Mutations in a minibinder against NifU-like protein

The target is NifU-like protein: MQYTEKVMEHFMNPHNVGVIENPSGYGKVGNPSCGDIMEIFIKVEDNIITDVKFRTFGCASAIASSSVSTELIMGKTVDEALALTNKKVVEALGGLPPVKMHCSVLAEEAIKLAIEDYLSKKDKKEEK

The starting binder is: PSARERRMREVAIRRAERVLREASPDEREYIRLAREALRALREGDSEEVIDNYQPVYEPKSNR

Modelled complex:
């Protein structure tokens, strides 16, 4: 398996690893039977993502994709973060081996779920 | 095994051991996966095993 220098950098020193207590939104994807877990925590203030943390158990591509994805959405609006694509993540990593192209999809899905969780909770609060 | 593969293996072992040291009992998925990873990595392994058992973990503060 040939990984780029950017992938290896993020694998060895991933950014934004952690949890957020009482996050604005939380997303979890993965199949424990295949040995994959991806968790994303976000904080949102005034429609801006102000903090992002992740945890994962998977492959080096999943770690690097999550690390880069957290950097790409930090400071963005909720809508800009929803627009993040796996293609953009792979580009930021300098490419992925063909058999690993799907790993960026997990990060995208987890981010989407975290944002949807936030919007769902925000909508309920606004109805009251 | 390449120098990169040795580094990835060393990192995987260290990270899995940290999960087992620090995770509270209710984090069952991470604990199960960490035990599987240590077993696989200690028994000798293919490049695929080394690559697929990579934890990145931080415990919750209130556990």
């Amino acid at each position: 398996m040939q990984y780029t220098e950017k992938v290896m950098e993020h694998f060895m020193n991933p950014h934004n690893v952690g949890v957020i207590e009482n996050p604005s939104g939380y997303g979890k994807v993965g199949n424990p039977s295949c040995g994959d877990i991806m968790e994303i925590f976000i904080k949102v203030e005034d429609n801006i993502i102000t903090d992002v943390k992740f945890r994962t158990f998977g492959c080096a591509s999943a770690i690097a994709s999550s690390s880069v994805s957290t950097e790409l959405i930090m400071g963005k609006t909720v809508d800009e973060a929803l627009a993040l694509t796996n293609k953009k993540v792979v580009e930021a990593l300098g490419g992925l081996p063909p058999v690993k192209m799907h790993c960026s999809v997990l990060a995208e899905e987890a981010i989407k779920l975290a944002i949807e969780d936030y919007l769902s909770k925000k909508d309920k609060k606004e109805e009251k | 095994p390449s120098a990169r593969e040795r580094r990835m293996r060393e990192v995987a072992i260290r990270r899995a051991e940290r999960v087992l040291r620090e995770a509270s009992p209710d984090e069952r998925e991470y604990i199960r996966l960490a035990r599987e990873a240590l077993r696989a990595l200690r028994e000798g392994d293919s490049e695929e095993v080394i690559d697929n058992y990579q934890p990145v973990y931080e415990p919750k503060s209130n556990r």

All structures and outcomes here are computed predictions, and none has been tested by experiment.

1. Is the binder mutation K60V harmful or helpful to the modelled complex? Prediction: Neither; it is roughly neutral. The lysine, in a loop near the binder's C-terminus, only grazes target E21 and R55. Valine is just as loosely engaged with those residues and with target V19, which suggests that the charge contributes little. The starting sequence remains the working design, the one on which the next mutation is made and judged.

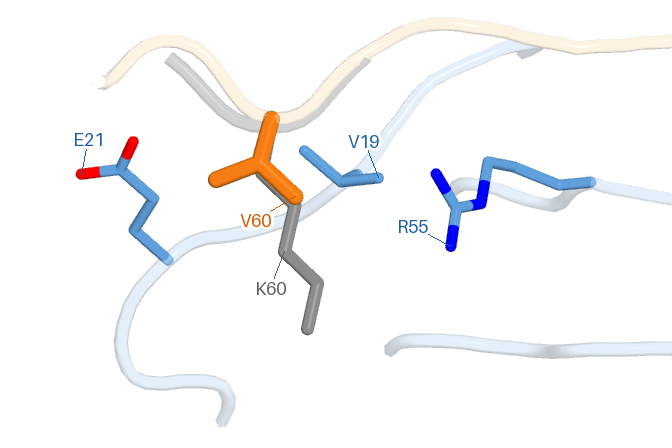
Binder K60V, with the old side chain in gray, the new one in orange, and target V19, E21 and R55 in blue. The close-ups each come from a single predicted structure, whose polar contacts are dashed; the text goes by what most predictions agree on, which may be fewer bonds.

2. How would you characterise the computed impact of E27D on the bound state? Prediction: The bound state is stabilised. Both acids form a salt bridge from this binder loop to R55, on a target strand. The shorter aspartate may hold that pairing with less flexibility to give up. Binder Y30 also gains contact with target T56, while binder D51 loses its backbone-to-backbone hydrogen bond with target A60. E27D joins the working design.

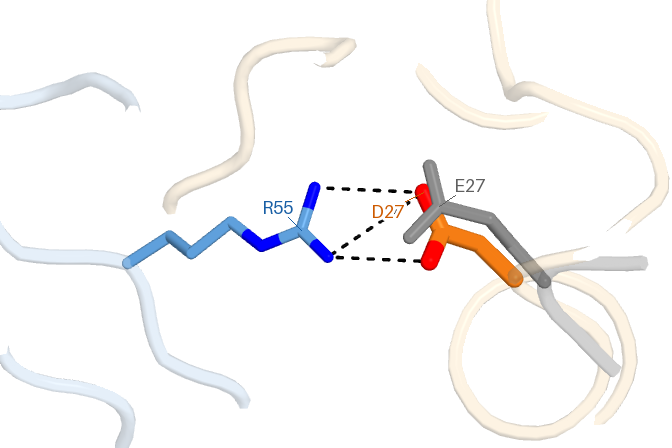
Binder E27D beside target R55.

3. Relative to the working design, would K60R be expected to raise or lower binding? Prediction: Neither; binding is likely to stay about the same. In the working design the lysine rests against target V19, whereas arginine brings its positive charge close to target R55. Like charges repel, but a flexible loop may absorb the cost. The lysine is kept.

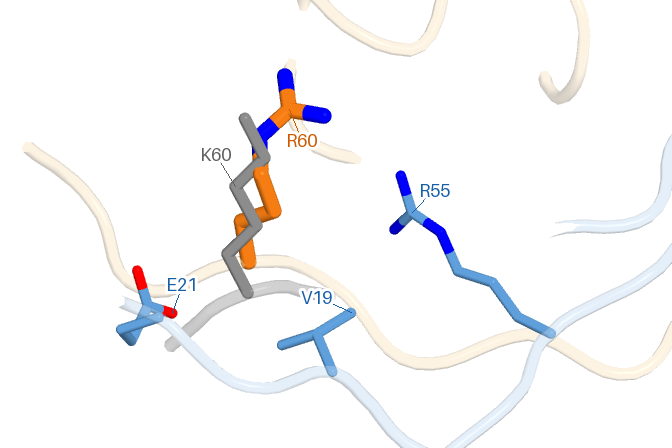
Binder K60R with target V19, E21 and R55.

4. Say we engineer D51T into the binder's third helix. Is the expected result a gain, a loss, or no real change in binding? Prediction: Loss. Aspartate forms a salt bridge with target K100 and hydrogen bonds to target Y3 and the backbone of target A60. Threonine still touches Y3 and bonds to A60 through its own backbone, but the salt bridge and the hydrogen bond to Y3 disappear. The carboxylate appears to matter, and D51 stays.

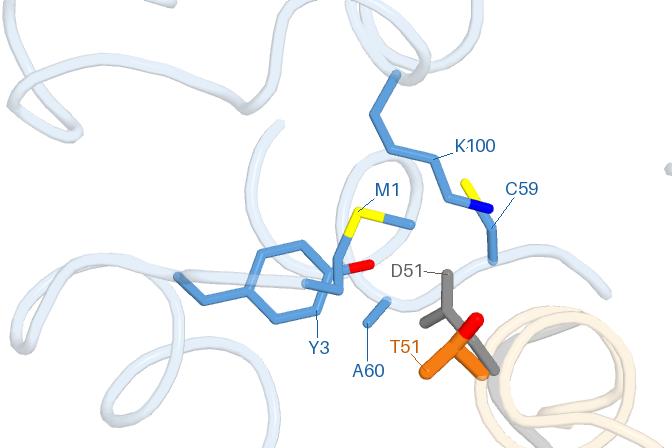
Binder D51T among target M1, Y3, C59, A60 and K100.

5. Is the Y30R design predicted to bind less or more avidly than the working design? Prediction: Far less avidly. From the second helix, the tyrosine lies across target strand residues I37, E39, R55, T56 and F57 and hydrogen bonds to E39. Arginine makes a salt bridge with E39, but gives up that broad contact and sits near the positive R55. Binder V56 and E58 lose contacts too. The new ion pair seems a poor substitute for a ring covering the sheet, and Y30 is retained.

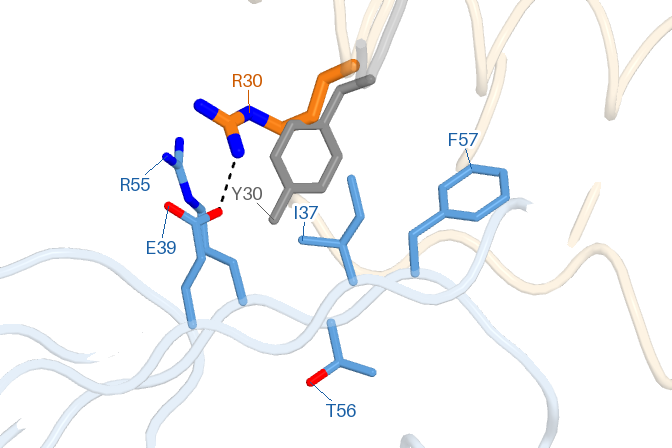
Binder Y30R with target I37, E39, R55, T56 and F57.

6. Is A16N, in the binder's first helix, harmful or helpful to the modelled complex? Prediction: Helpful. Alanine has no lasting contact with the target, and asparagine only brushes target F57. Meanwhile, binder Y30 no longer leans on target E39, nor binder A37 on target F57. These contacts do not explain the improvement. A16N is carried forward alongside E27D.

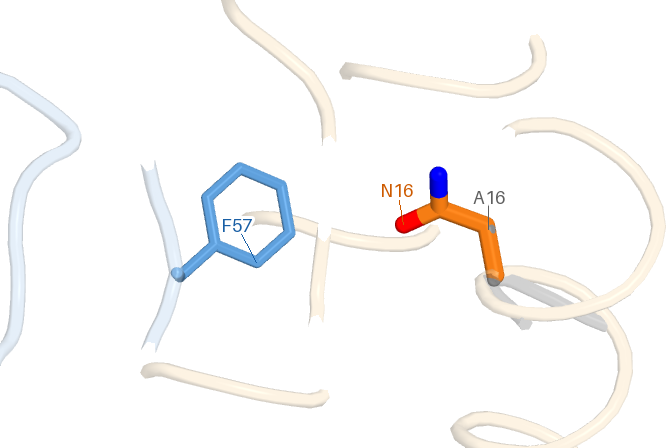
Binder A16N near target F57.

7. What is the computed impact of Q54Y on the bound state? Prediction: The bound state is destabilised. This loop glutamine nestles against target F11 and C59 while its backbone pairs with that of target G58. Tyrosine preserves all this and reaches target I63. Elsewhere, however, binder N52 loses its hydrogen bond to target K100, and binder Y30 parts from target F57. The bulky ring may fit only by shifting other parts of the interface. Q54 stays.

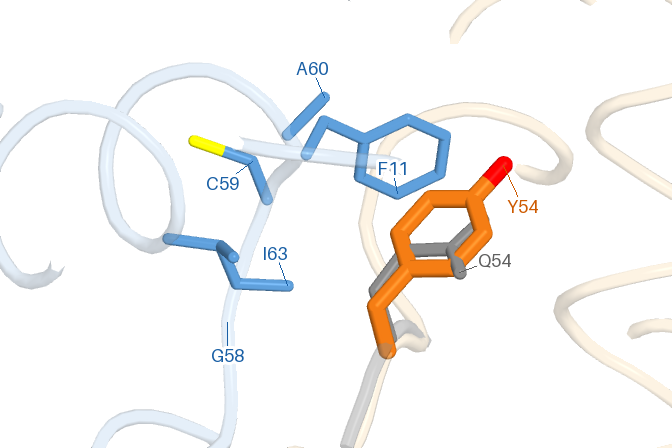
Binder Q54Y among target F11, G58, C59, A60 and I63.

8. Would the binder mutation M8D be expected to raise or lower binding relative to the working design? Prediction: Lower it, most likely by a large margin. The methionine extends from the first helix onto the target's own M8 and F11, a nonpolar helical patch. Aspartate finds no stable partner, and neighbouring binder residues R4 and V11 lose contacts as well. A short, charged side chain is probably ill suited to this greasy surface, and the methionine remains.

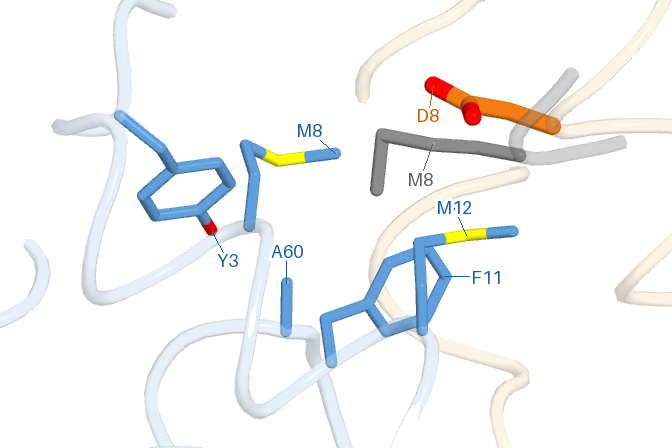
Binder M8D with target Y3, M8, F11, M12 and A60.

9. Suppose we put Y57S into the binder's C-terminal loop. Should we expect a gain, a loss, or no real change in binding? Prediction: A large loss. Both residues touch target R55, but with serine, binder E58 loses its backbone hydrogen bond to R55 and its contact with target G18. Binder Y30 also leaves target F57. The ring plausibly gives the arginine a broad face to lie against and steadies the adjoining loop. Y57 is kept.

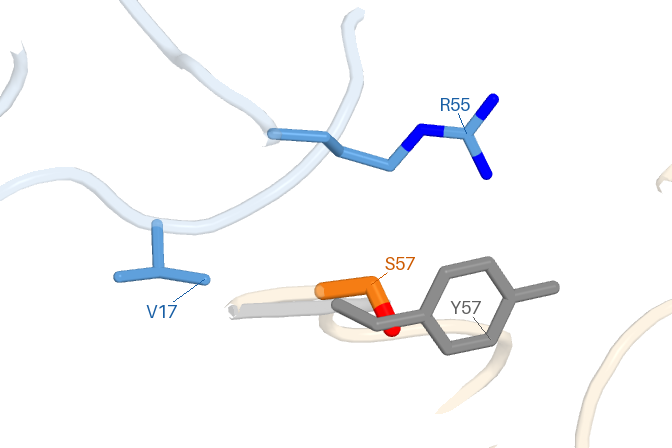
Binder Y57S with target V17 and R55.

10. Would you expect the P55H design to bind less or more avidly than the working design? Prediction: Less avidly. Proline and histidine both meet target F57 from the binder's loop. Around them, binder A37 gains contact with F57, binder Y30 trades F57 for target E39, and binder L33 loses target G35. This mixed picture offers no clear cause, though a polar ring may suit the hydrophobic site less well. The mutation is not adopted.

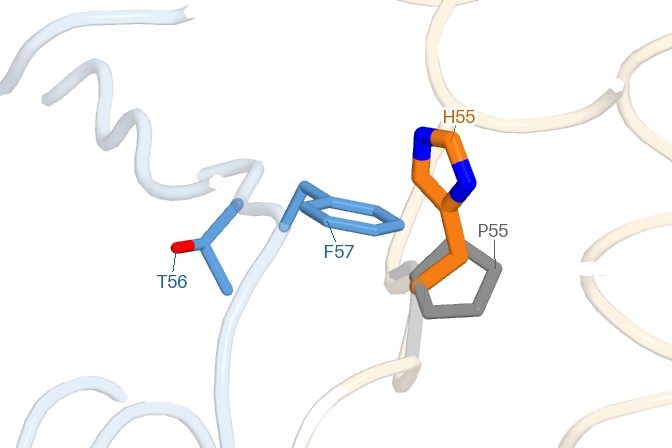
Binder P55H beside target T56 and F57.

11. Does Q54L harm or help the modelled complex? Prediction: Neither; it is roughly neutral. Leucine keeps glutamine's contacts with target F11, C59 and G58 and adds target A60 and I63, while binder R4, M8 and E47 lose contacts elsewhere. The amide therefore seems dispensable when a side chain of similar size fills the space. The working design is unchanged.

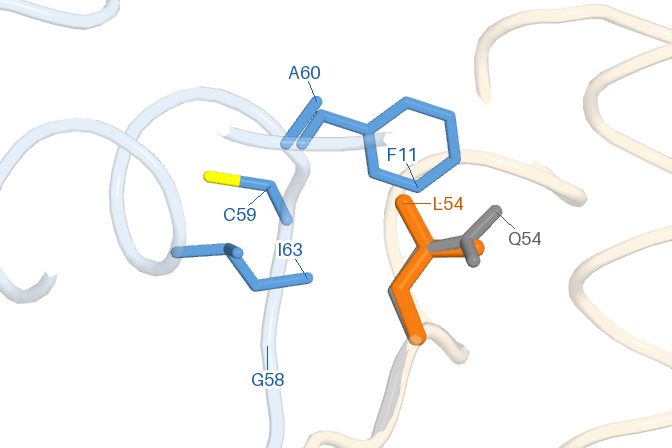
Binder Q54L among target F11, G58, C59, A60 and I63.

12. How would you describe the computed effect of Q54G on the bound state? Prediction: The bound state is strongly destabilised. The backbone hydrogen bond with target G58 survives, but no side chain is left to cover target F11 and C59, and binder V11 loses touch with target M12. Backbone pairing alone appears insufficient, and glycine may also make the loop floppier. Glutamine is retained.

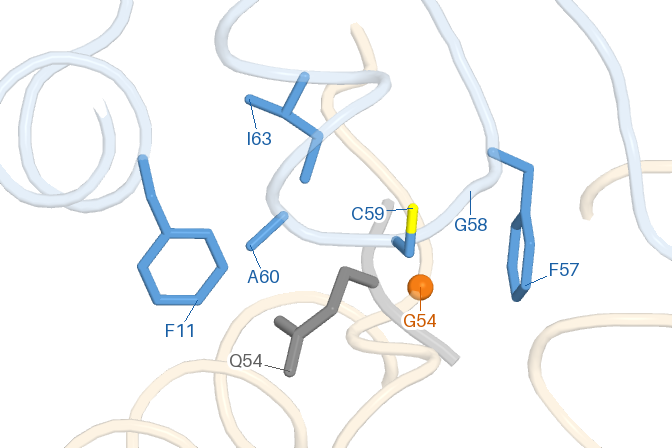
Binder Q54G with target F11, F57, G58, C59, A60 and I63.

13. Relative to the working design, would E58D be expected to raise or lower binding? Prediction: Lower it, most likely. Either acid in this loop position touches target G18, but only with glutamate does the binder's backbone hydrogen bond to target R55. Since the charge is the same, the likelier cause is that aspartate alters the local backbone geometry. E58 stays.

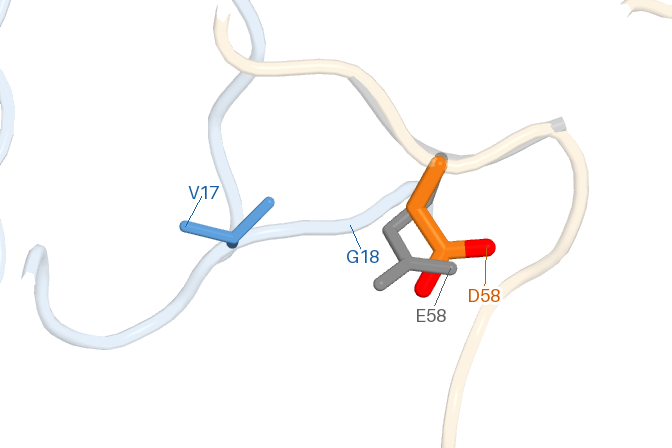
Binder E58D near target V17 and G18.

14. Say we engineer R15F into the binder's first helix. Is a gain, a loss, or no real change in binding expected? Prediction: A large loss. Arginine hydrogen bonds to the backbone of target helix residues F11 and M12. The phenylalanine ring cannot donate such bonds and makes no persistent contact, while binder R4, M8 and V11 also lose interactions. The arginine probably fastens this helix to the target, and it is kept.

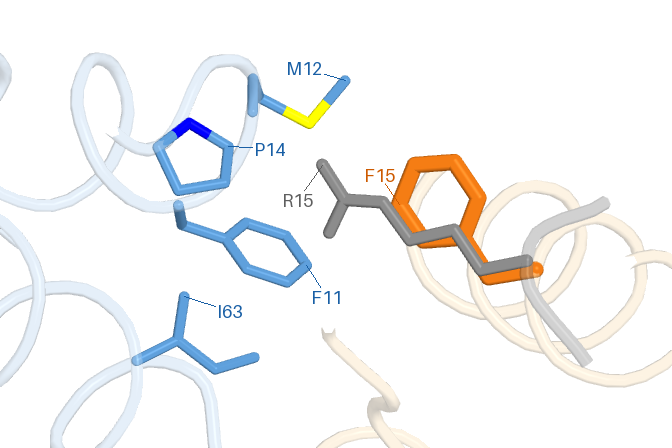
Binder R15F with target F11, M12, P14 and I63.

15. Is the P55V design expected to bind less or more avidly than the working design? Prediction: More avidly. Valine, like proline, sits against target F57. Binder Y30 gains a hydrogen bond to the backbone of target R55 and fuller contact with target E39, and binder A37 meets F57, although binder V56 loses target P14. Valine is compact and nonpolar and favors an extended backbone, so it may lie along the target strand better than proline or histidine. P55V enters the working design.

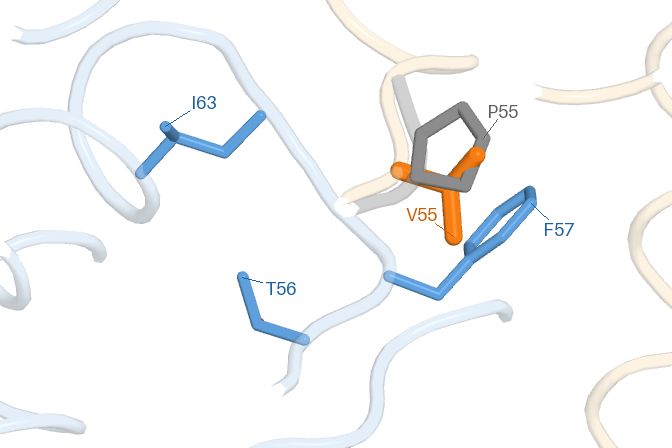
Binder P55V with target T56, F57 and I63.

16. Is Q54F harmful or helpful to the modelled complex? Prediction: Harmful. Phenylalanine maintains the contacts with target F11, C59 and G58 and adds target A60. However, binder N52 loses its hydrogen bond to target K100, as it does with Q54Y, and binder E47 and D51 give up contacts at target M1 and A60, respectively. An aromatic ring here seems to disturb the third helix. Q54 remains.

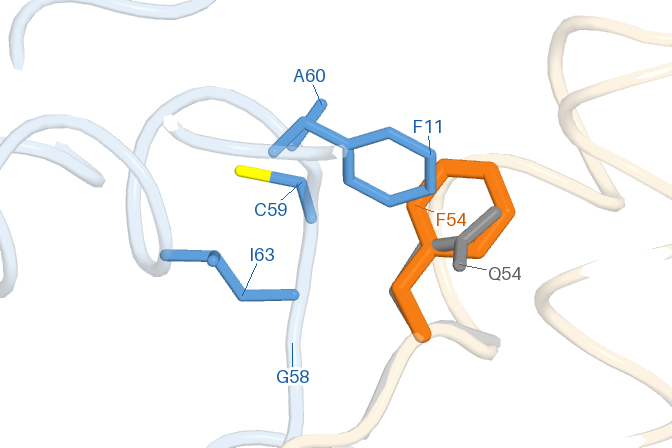
Binder Q54F among target F11, G58, C59, A60 and I63.

17. How would you characterise the computed impact of E58Y on the bound state? Prediction: The bound state is essentially unaltered in stability. Tyrosine drops the contact with target V17, and binder Y30 loses some of its own, but the contact with target G18 and the backbone hydrogen bond to target R55 persist. Taken with E58D, this suggests that the backbone bond matters more than the charge. The working design keeps glutamate.

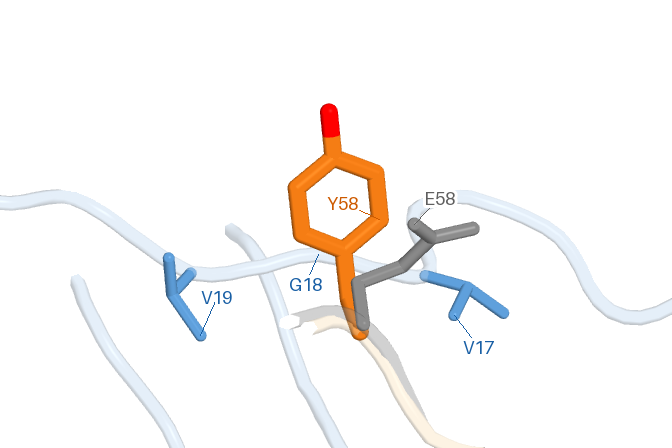
Binder E58Y near target V17, G18 and V19.

18. Would N16T be expected to raise or lower binding relative to the working design? Prediction: Neither; binding is likely to be much the same. Asparagine skims target F57, whereas threonine has no consistent partner, and a few contacts shift elsewhere. That light touch is therefore unlikely to be why asparagine outperforms alanine in this helix. N16 stays.

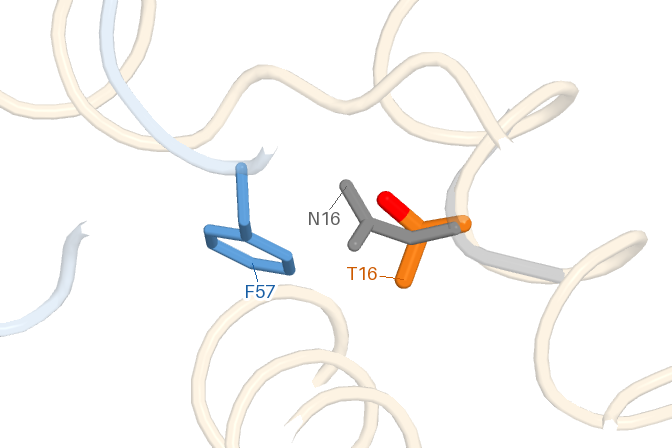
Binder N16T near target F57.

The best design overall carries A16N, E27D and P55V. It is predicted to be far better than the starting binder, and its interface is modelled with confidence.

Its sequence is: PSARERRMREVAIRRNERVLREASPDDREYIRLAREALRALREGDSEEVIDNYQVVYEPKSNR

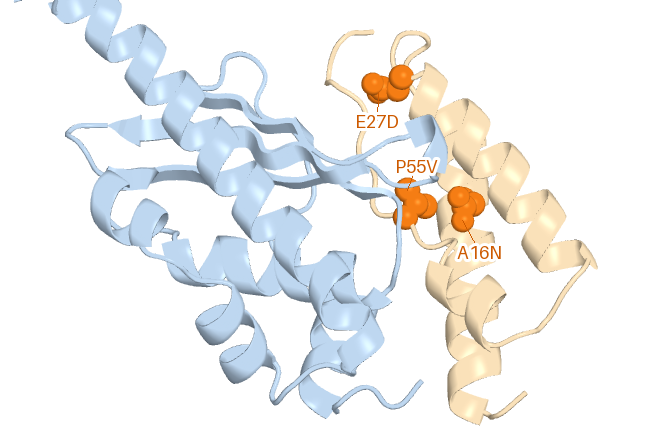
The whole final complex, with the target in pale blue, the binder in pale orange, and the side chains changed by A16N, E27D and P55V as orange spheres.

On the target's strands, the predictions favor nonpolar cover with a charged partner alongside. Binder Y30 supplies an aromatic ring that also hydrogen bonds to target E39, while binder L33, A37 and V55 gather around target F57. Target R55 is best served by a short acid at binder position 27 and by tyrosine at 57. The binder's loop adds backbone hydrogen bonds from positions 54, 56 and 58, and does best with a medium-sized glutamine or leucine at 54 and valine at 55.

At the target helix bearing M8, F11 and M12, the predictions favor a hydrophobic side chain at binder position 8 and a hydrogen-bonding arginine at 15. Target Y3 and K100 call for an acid at binder position 51. Asparagine or threonine suits binder position 16, for reasons the contacts leave open, and position 60 tolerates lysine, valine or arginine.

The binder mutations predicted to cost most are a negative charge at 8, phenylalanine at 15, loss of the ring at 30 or 57, and removal of the side chain at 54. The predictions also argue against threonine at 51, aromatic rings at 54, histidine at 55 and aspartate at 58.